Designing a nanobody against an archaeal ASCH domain

A phenylalanine flanked by prolines in a surface loop marks this site on an ASCH domain-containing protein from Candidatus Thermoplasmatota. Beside the loop runs a strand that offers backbone hydrogen bonds and a second phenylalanine.

Target: MRLDFSREFVDLILRGRKRSTLRLGPKPLFPGLVVELTTGGRRFGRALVREVRFLLWSEVTEEIARMDGFGSRAELEEALERIYGRRPRNGDFFTLIVFELL

Starting nanobody: QVQLQESGGGLVQAGGSLRLSCAASGTLLSNGIAGWYRQAPGKERELVAGITPGGDATYADSVKGRFTISRDNAKNTVYLQMNSLKPEDTAVYYCAVFVRDRSRPGRTLTYWGQGTQVTVSS

In silico complex, binder last:
């Protein structure tokens, strides 16, 4: 199983500042799964999935945004807009994957 | 009260098959993700297979191609079909369910069964 990231997040992950990823929709990821971390198809590490949460966008907090490697919920929102092509709506369903770099 | 009841474990010869069942009560399995975990003596509990409400499955590399996870929504039950069993599959197998906490938005509740022993003799 692979988790792909934009190149801009690789250093944040490797330095421990990004310890989660917020993905739109349901994802087949489970606590205890070991995943390969990739960017543009290249592996840069491995991680252990520690926790999986199911969140509506309205339930995403500033604390979650910081764990996700952003300075604020507003910054996370802007990143999600770049990734998905639109701003998230309050009822949008996300999977939060909390991981530990191996 | 959420309860998970595993069944189907036992003693089996290498190369044999077993089917584990996990019947849930007090919650719907469609409300979250479910999985089978195992713990061998002296080892940490590890993920074997998981399944989403939509039926998407993920497997540990060590069981891929031999084990199949499935679900029956009408029976509120998750299954693990274990084929081509090996002695290293010997473990206590646990059912787990991860569901949204209705009282604390953004939080997830985890429920575990009590486990069922699988022993594979050589």
């Amino acid at each position: 199983m692979r988790l792909d990231f934009s190149r801009e997040f690789v250093d944040l992950i490797l330095r421990g500042r990004k310890r989660s990823t917020l993905r739109l929709g349901p994802k087949p990821l489970f606590p205890g799964l070991v995943v390969e971390l990739t960017t543009g198809g290249r592996r840069f590490g491995r991680a252990l999935v520690r926790e999986v949460r199911f969140l509506l966008w309205s339930e995403v907090t500033e604390e979650i945004a910081r764990m996700d490697g952003f300075g604020s919920r507003a910054e996370l929102e802007e990143a999600l807009e770049r990734i998905y092509g639109r701003r998230p709506r309050n009822g949008d369903f996300f999977t939060l994957i909390v991981f530990e770099l191996l | 009260q959420v309860q998970l009841q595993e069944s189907g474990g036992g003693l089996v010869q290498a190369g044999g098959s077993l089917r584990l069942s996990c019947a849930a009560s007090g919650t719907l399995l469609s409300n979250g993700i479910a999985g089978w975990y195992r713990q061998a003596p002296g080892k940490e509990r590890e993920l074997v297979a998981g399944i989403t409400p939509g039926g998407d499955a993920t497997y540990a590399d060590s069981v891929k191609g031999r084990f199949t996870i499935s679900r029956d929504n009408a029976k509120n039950t998750v299954y693990l079909q274990m084929n081509s069993l090996k002695p290293e599959d010997t473990a206590v197998y646990y059912c787990a369910v991860f569901v949204r906490d209705r009282s604390r938005p953004g939080r997830t509740l985890t429920y575990w069964g009590q486990g069922t022993q699988v022993t594979v003799s050589s």

All structures here are models, and every verdict on binding is predicted from them rather than measured. Numbering is sequential along each chain, without an antibody scheme.

Initially, binder Y37 and L47 (framework), I33 (CDR1), T52 and T58 (CDR2) and F98 (CDR3) cover the target's P28 to L33 stretch. Other CDR3 residues meet target V52 to E59. Every replacement is in the binder, made on the best design so far and compared with it.

Design 1. I51->L/T52->L changes CDR2, where I51 grazes target F30 and T52 rests on target P28. The calculation strongly disfavors the pair. L51 still only grazes, while L52 spreads over target K27, P28 and F30. These extra contacts don't explain the loss, and neither replacement can be singled out.

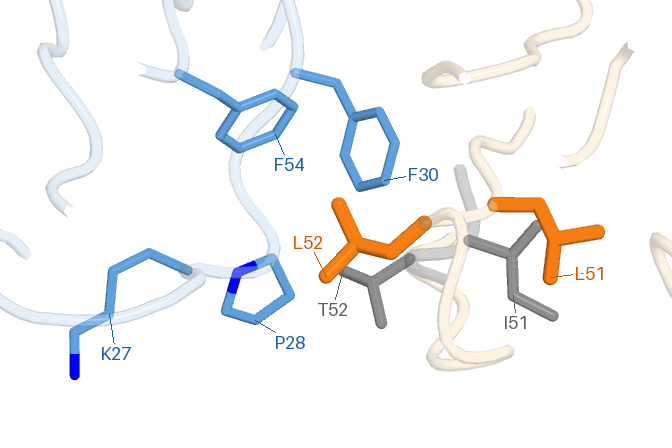
I51->L/T52->L near target K27, P28 and F30, with old side chains gray, new ones orange and target residues blue. These views use one predicted model apiece and draw its polar contacts as dashes; some don't hold up in repeat predictions, and the text doesn't count them.

Design 2. G50->Y puts a ring on a CDR2 glycine that only brushes target F30. It is predicted to be very harmful. No reliable pose emerges, probably because the target loop lies too close to admit a tyrosine.

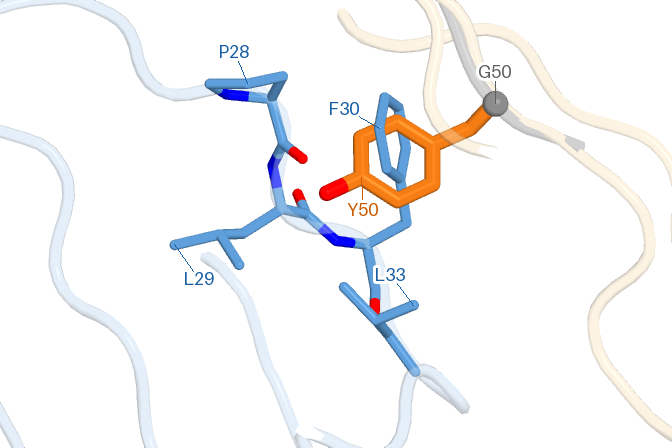
G50->Y laid onto the earlier pose, beside target P28, L29, F30 and L33.

Design 3. F98->W enlarges the CDR3 ring lying against target P31. This is predicted to be harmless but no improvement, so F98 stays. Tryptophan keeps the contact amid some shifts elsewhere, suggesting that either ring can cover the proline.

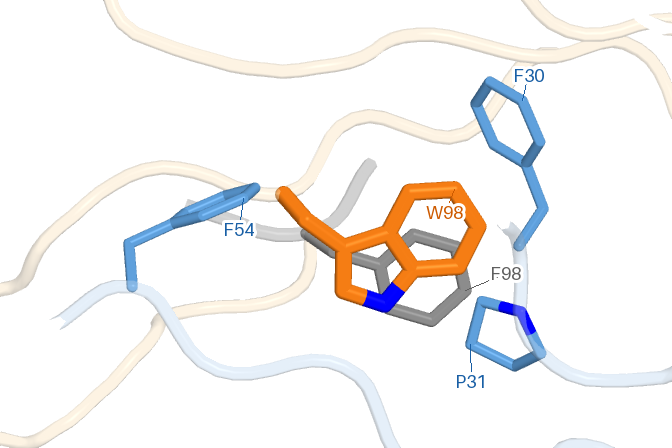
F98->W with target F30, P31 and F54.

Design 4. F98->N swaps that same ring on target P31 for a small amide. The calculation disfavors it. N98 leaves the proline and only skims target V52 and F54, so lost nonpolar cover is the likely cost.

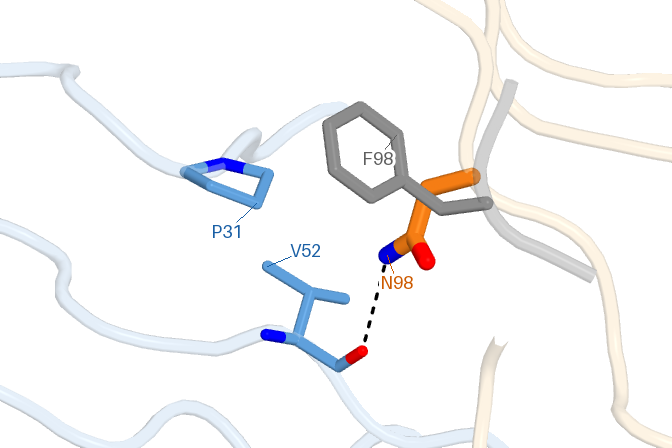
F98->N with target P31 and V52.

Design 5. R100->T replaces a CDR3 arginine that lies against target F54, hydrogen-bonds to its backbone and forms a salt bridge with target E59. The prediction is that this is harmful. T100 retains only the hydrogen bond. Binder R102 takes over the salt bridge, but apparently cannot make up for a long side chain that supplies both packing and charge.

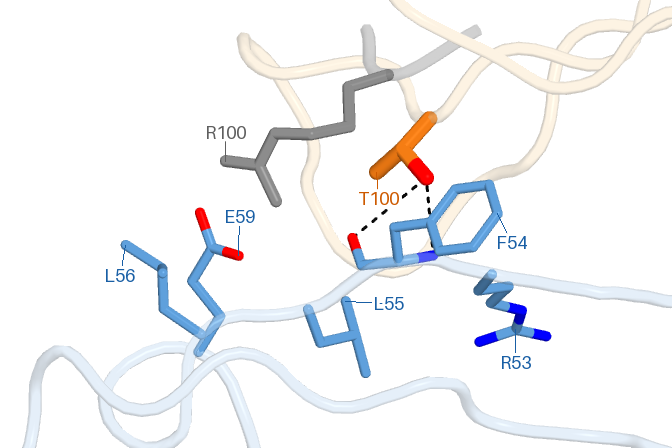
R100->T with target F54, L55, L56 and E59.

Design 6. F98->N/R100->S removes both the ring on target P31 and the arginine on target F54 and E59. Together they are strongly disfavored by the calculation. The model finds no dependable pose, plausibly because CDR3 loses its hold on loop and strand at once.

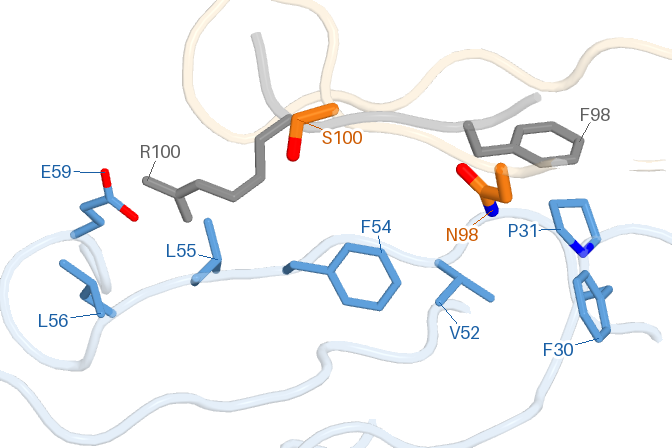
F98->N/R100->S with target F30, P31, F54 and E59.

Design 7. I33->Y changes the CDR1 residue nestled among target F30, V52 and F54. It is predicted to be helpful and becomes the best design so far. Y33 gives up V52 but keeps both phenylalanines, lies along target K27 and hydrogen-bonds to its backbone. Binder F98 and T108 also settle against target F54. A larger ring with a polar tip seems to suit this aromatic patch edged by backbone.

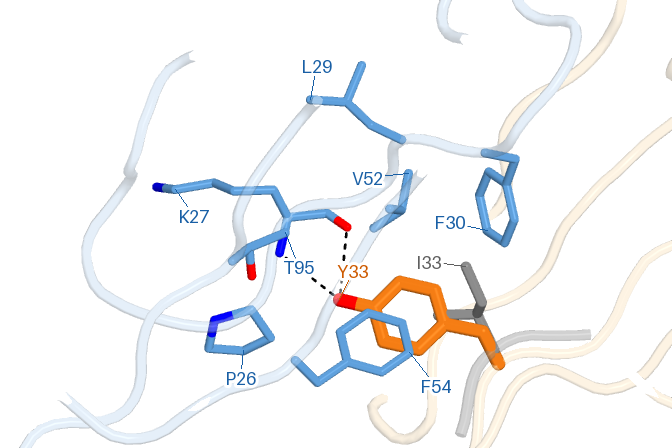
I33->Y with target K27, F30, V52 and F54.

Design 8. P105->H, on the Y33 background, replaces a CDR3 proline resting against target E59. The calculation disfavors the change. H105 makes a backbone hydrogen bond with target R53 but loses the E59 packing. The proline's rigidity may also have helped shape the loop.

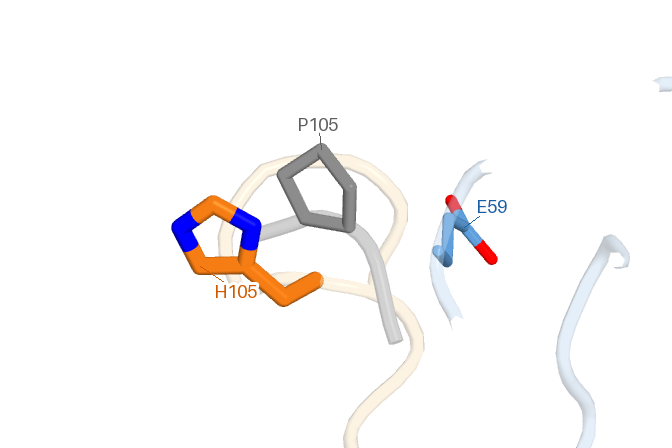
P105->H beside target E59.

Design 9. G50->Q/T58->L alters the glycine near target F30 and a CDR2 threonine that touches target F30 and L33 and hydrogen-bonds to the P28 backbone. The predicted harm is large. No convincing pose forms. Crowding at position 50 would fit design 2, though L58 may contribute.

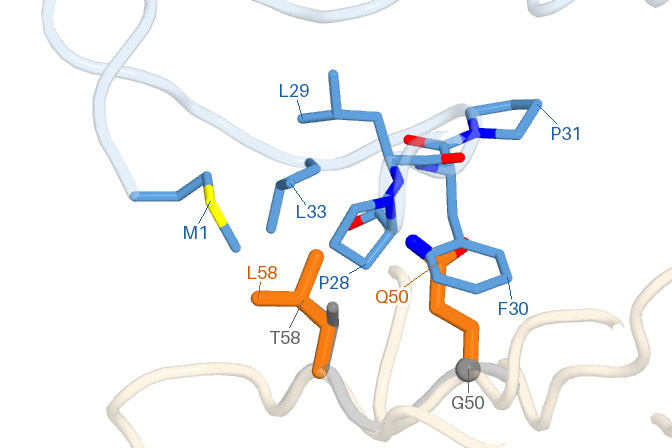
G50->Q/T58->L laid onto the earlier pose, near target P28, F30 and L33.

Design 10. I51->Y/P105->N changes the isoleucine grazing target F30 and the proline on target E59. This combination is heavily disfavored by the calculation. Without a trustworthy pose, the contacts offer no explanation, and either replacement could be responsible.

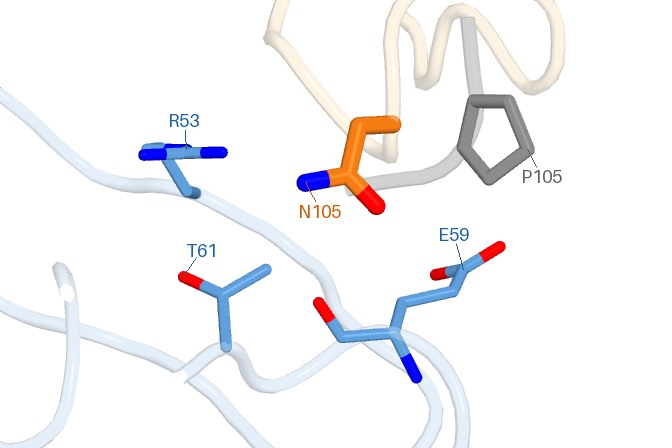
P105->N with target R53, E59 and T61.

Design 11. T58->L/F98->V replaces the threonine bonded to the target P28 backbone and the ring now touching target P31 and F54. The pair is predicted to be very harmful. L58 loses the hydrogen bond while packing against target M1, P28, F30 and L33, and V98 keeps only F54. Uncovering P31 echoes design 4, but the leucine's share is unknown.

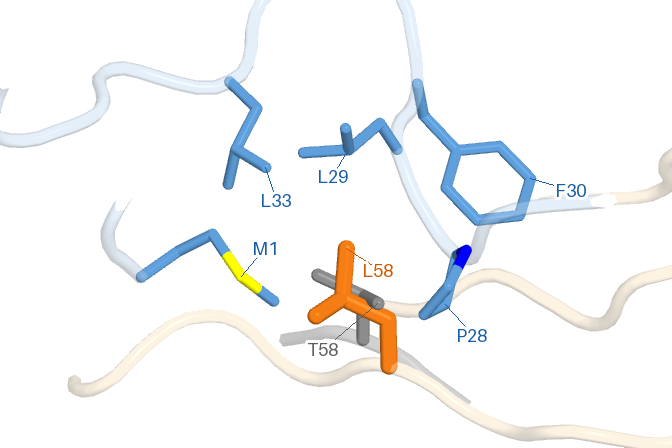
T58->L with target M1, P28, F30 and L33.

Design 12. P105->F tries an aromatic ring in place of the proline against target E59. It is disfavored by the calculation. F105 still touches E59, and binder R100 gains target L56, so contacts don't account for the result. Alongside design 8, this suggests that proline matters for loop shape.

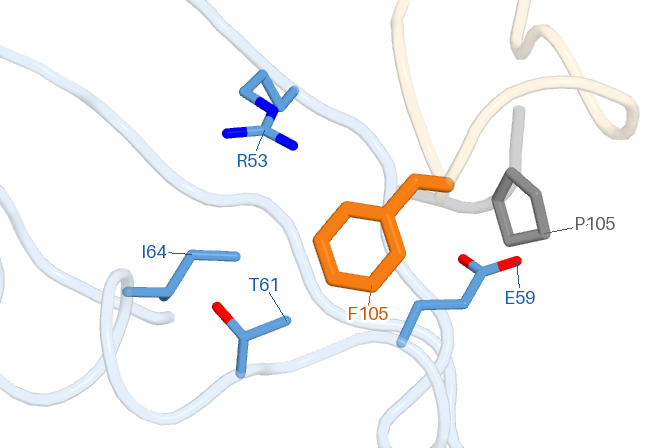
P105->F with target R53, E59, T61 and I64.

Design 13. T58->A trims the threonine that meets target F30, L33 and the P28 backbone. The calculation favors it, and A58 joins Y33 in the best design so far. Alanine gives up the hydrogen bond yet still touches F30 and L33, while binder D56 now rests on target P28. A smaller side chain perhaps lets CDR2 sit more snugly.

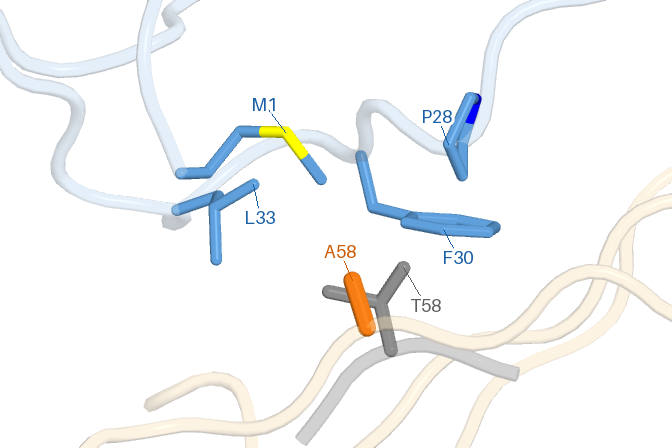
T58->A with target M1, P28, F30 and L33.

Design 14. G50->T, on the Y33/A58 background, adds a modest branched side chain where glycine brushes target F30. It is predicted to be very harmful. Again no reliable pose appears, which suggests that even threonine is too big for this gap.

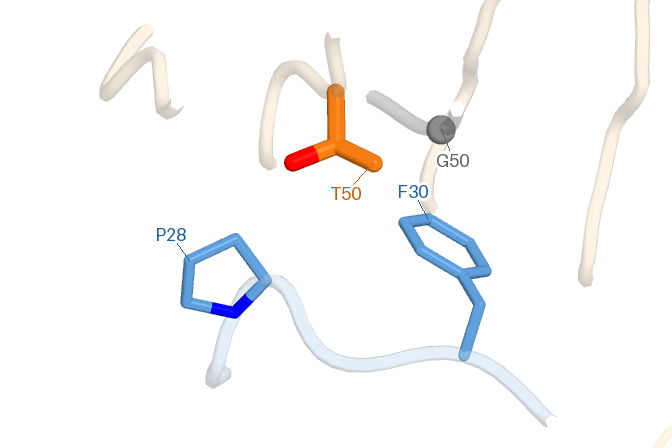
G50->T beside target P28 and F30.

Design 15. G106->V replaces a CDR3 glycine whose backbone hydrogen-bonds with target E59. The calculation strongly disfavors it. V106 touches target L55 and E59, but the hydrogen bond disappears, as does the packing of binder Y33 on target K27 and binder F98 on target F54. The loop may need glycine's backbone freedom to seat properly.

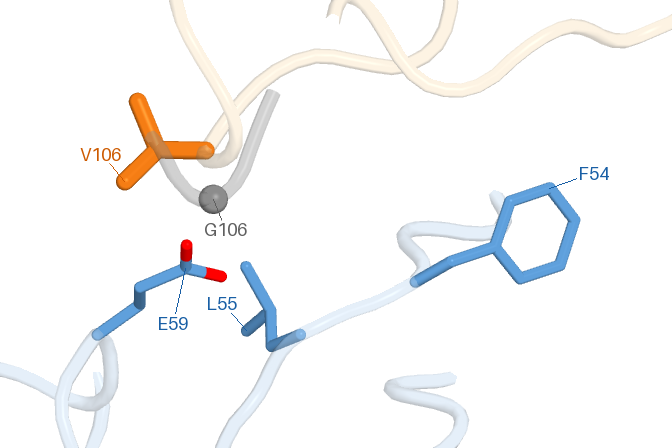
G106->V with target F54, L55 and E59.

Design 16. G50->E/G106->N replaces both glycines, one near target F30 and the other bonded to target E59. The pair is predicted to do great harm. No credible pose results. That fits the earlier replacements at both positions, although their effects cannot be separated here.

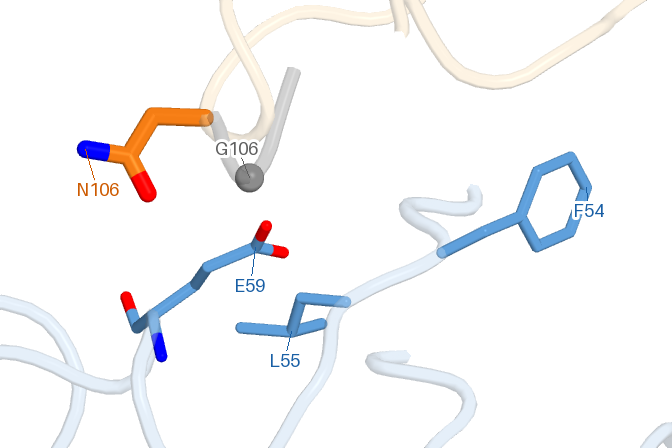
G106->N laid onto the earlier pose, beside target F54, L55 and E59.

Design 17. Y33->W enlarges the ring that touches target K27, F30 and F54 and bonds to the K27 backbone. The calculation is essentially indifferent, so Y33 stays. W33 keeps both phenylalanines and trades K27 for target P26 and F93. Broader nonpolar contact seems to offset the lost hydrogen bond.

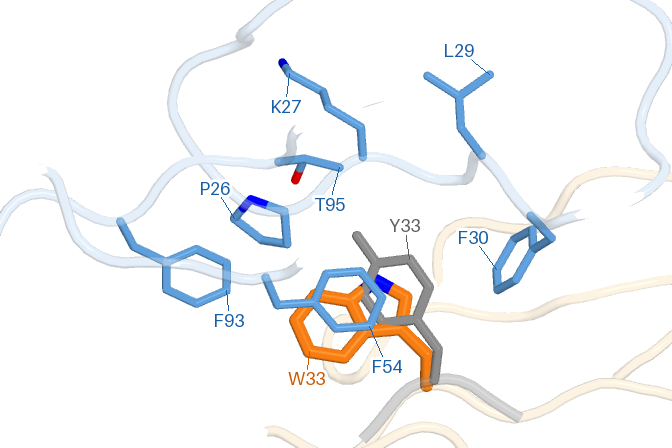
Y33->W with target P26, K27, F30, F54 and F93.

Design 18. R107->W/L109->K changes a CDR3 arginine close to the like-charged target R53 and a leucine with no lasting target contact. The pair is predicted to be helpful, and both are kept. W107 lies against R53, while K109 also makes no steady contact. Exchanging repulsion for a ring that can pack on arginine is the likely benefit, though neither replacement is tested alone.

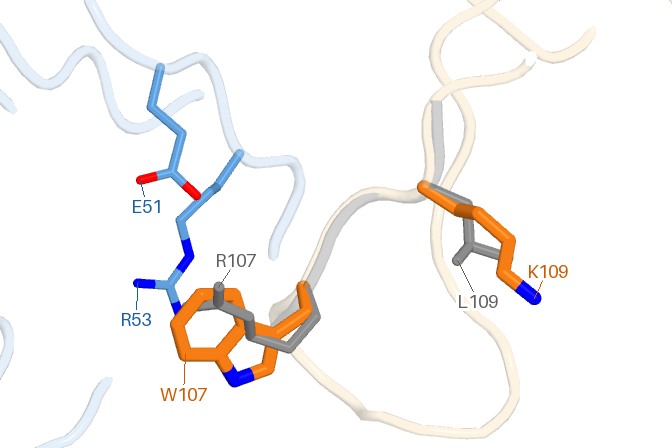
R107->W/L109->K with target E51 and R53.

The best design overall carries I33->Y/T58->A/R107->W/L109->K. The calculation favors it over the start by a wide margin, and its modeled interface is confident.

Final nanobody: QVQLQESGGGLVQAGGSLRLSCAASGTLLSNGYAGWYRQAPGKERELVAGITPGGDAAYADSVKGRFTISRDNAKNTVYLQMNSLKPEDTAVYYCAVFVRDRSRPGWTKTYWGQGTQVTVSS

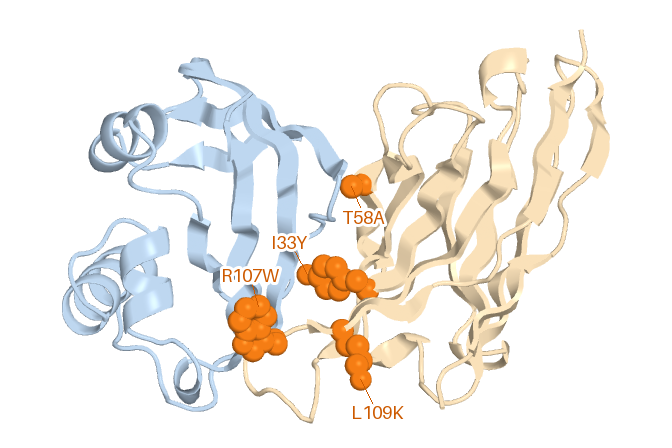
The final complex, with the target pale blue, the binder pale orange and side chains that differ from the start as orange spheres.

What does this target want from a binder? The predictions favor aromatic cover for target F30, P31 and F54: tyrosine or tryptophan at binder position 33, and phenylalanine or tryptophan at 98. Against the target loop they favor small residues, with glycine at 50 and alanine at 58. Binder Y37 and L47 also grip this loop, and T52 and D56 rest on target P28, but none of these is varied alone.

Along the strand and at target E59, the predictions favor binder R100 for packing and charge, with P105 and G106 probably preserving the loop shape that lets CDR3 form backbone hydrogen bonds. Opposite target R53 they favor tryptophan over arginine at 107, at least alongside K109. They argue against adding bulk at 50, shrinking 98 or 100, and replacing P105 or G106, even when a replacement brings new contacts.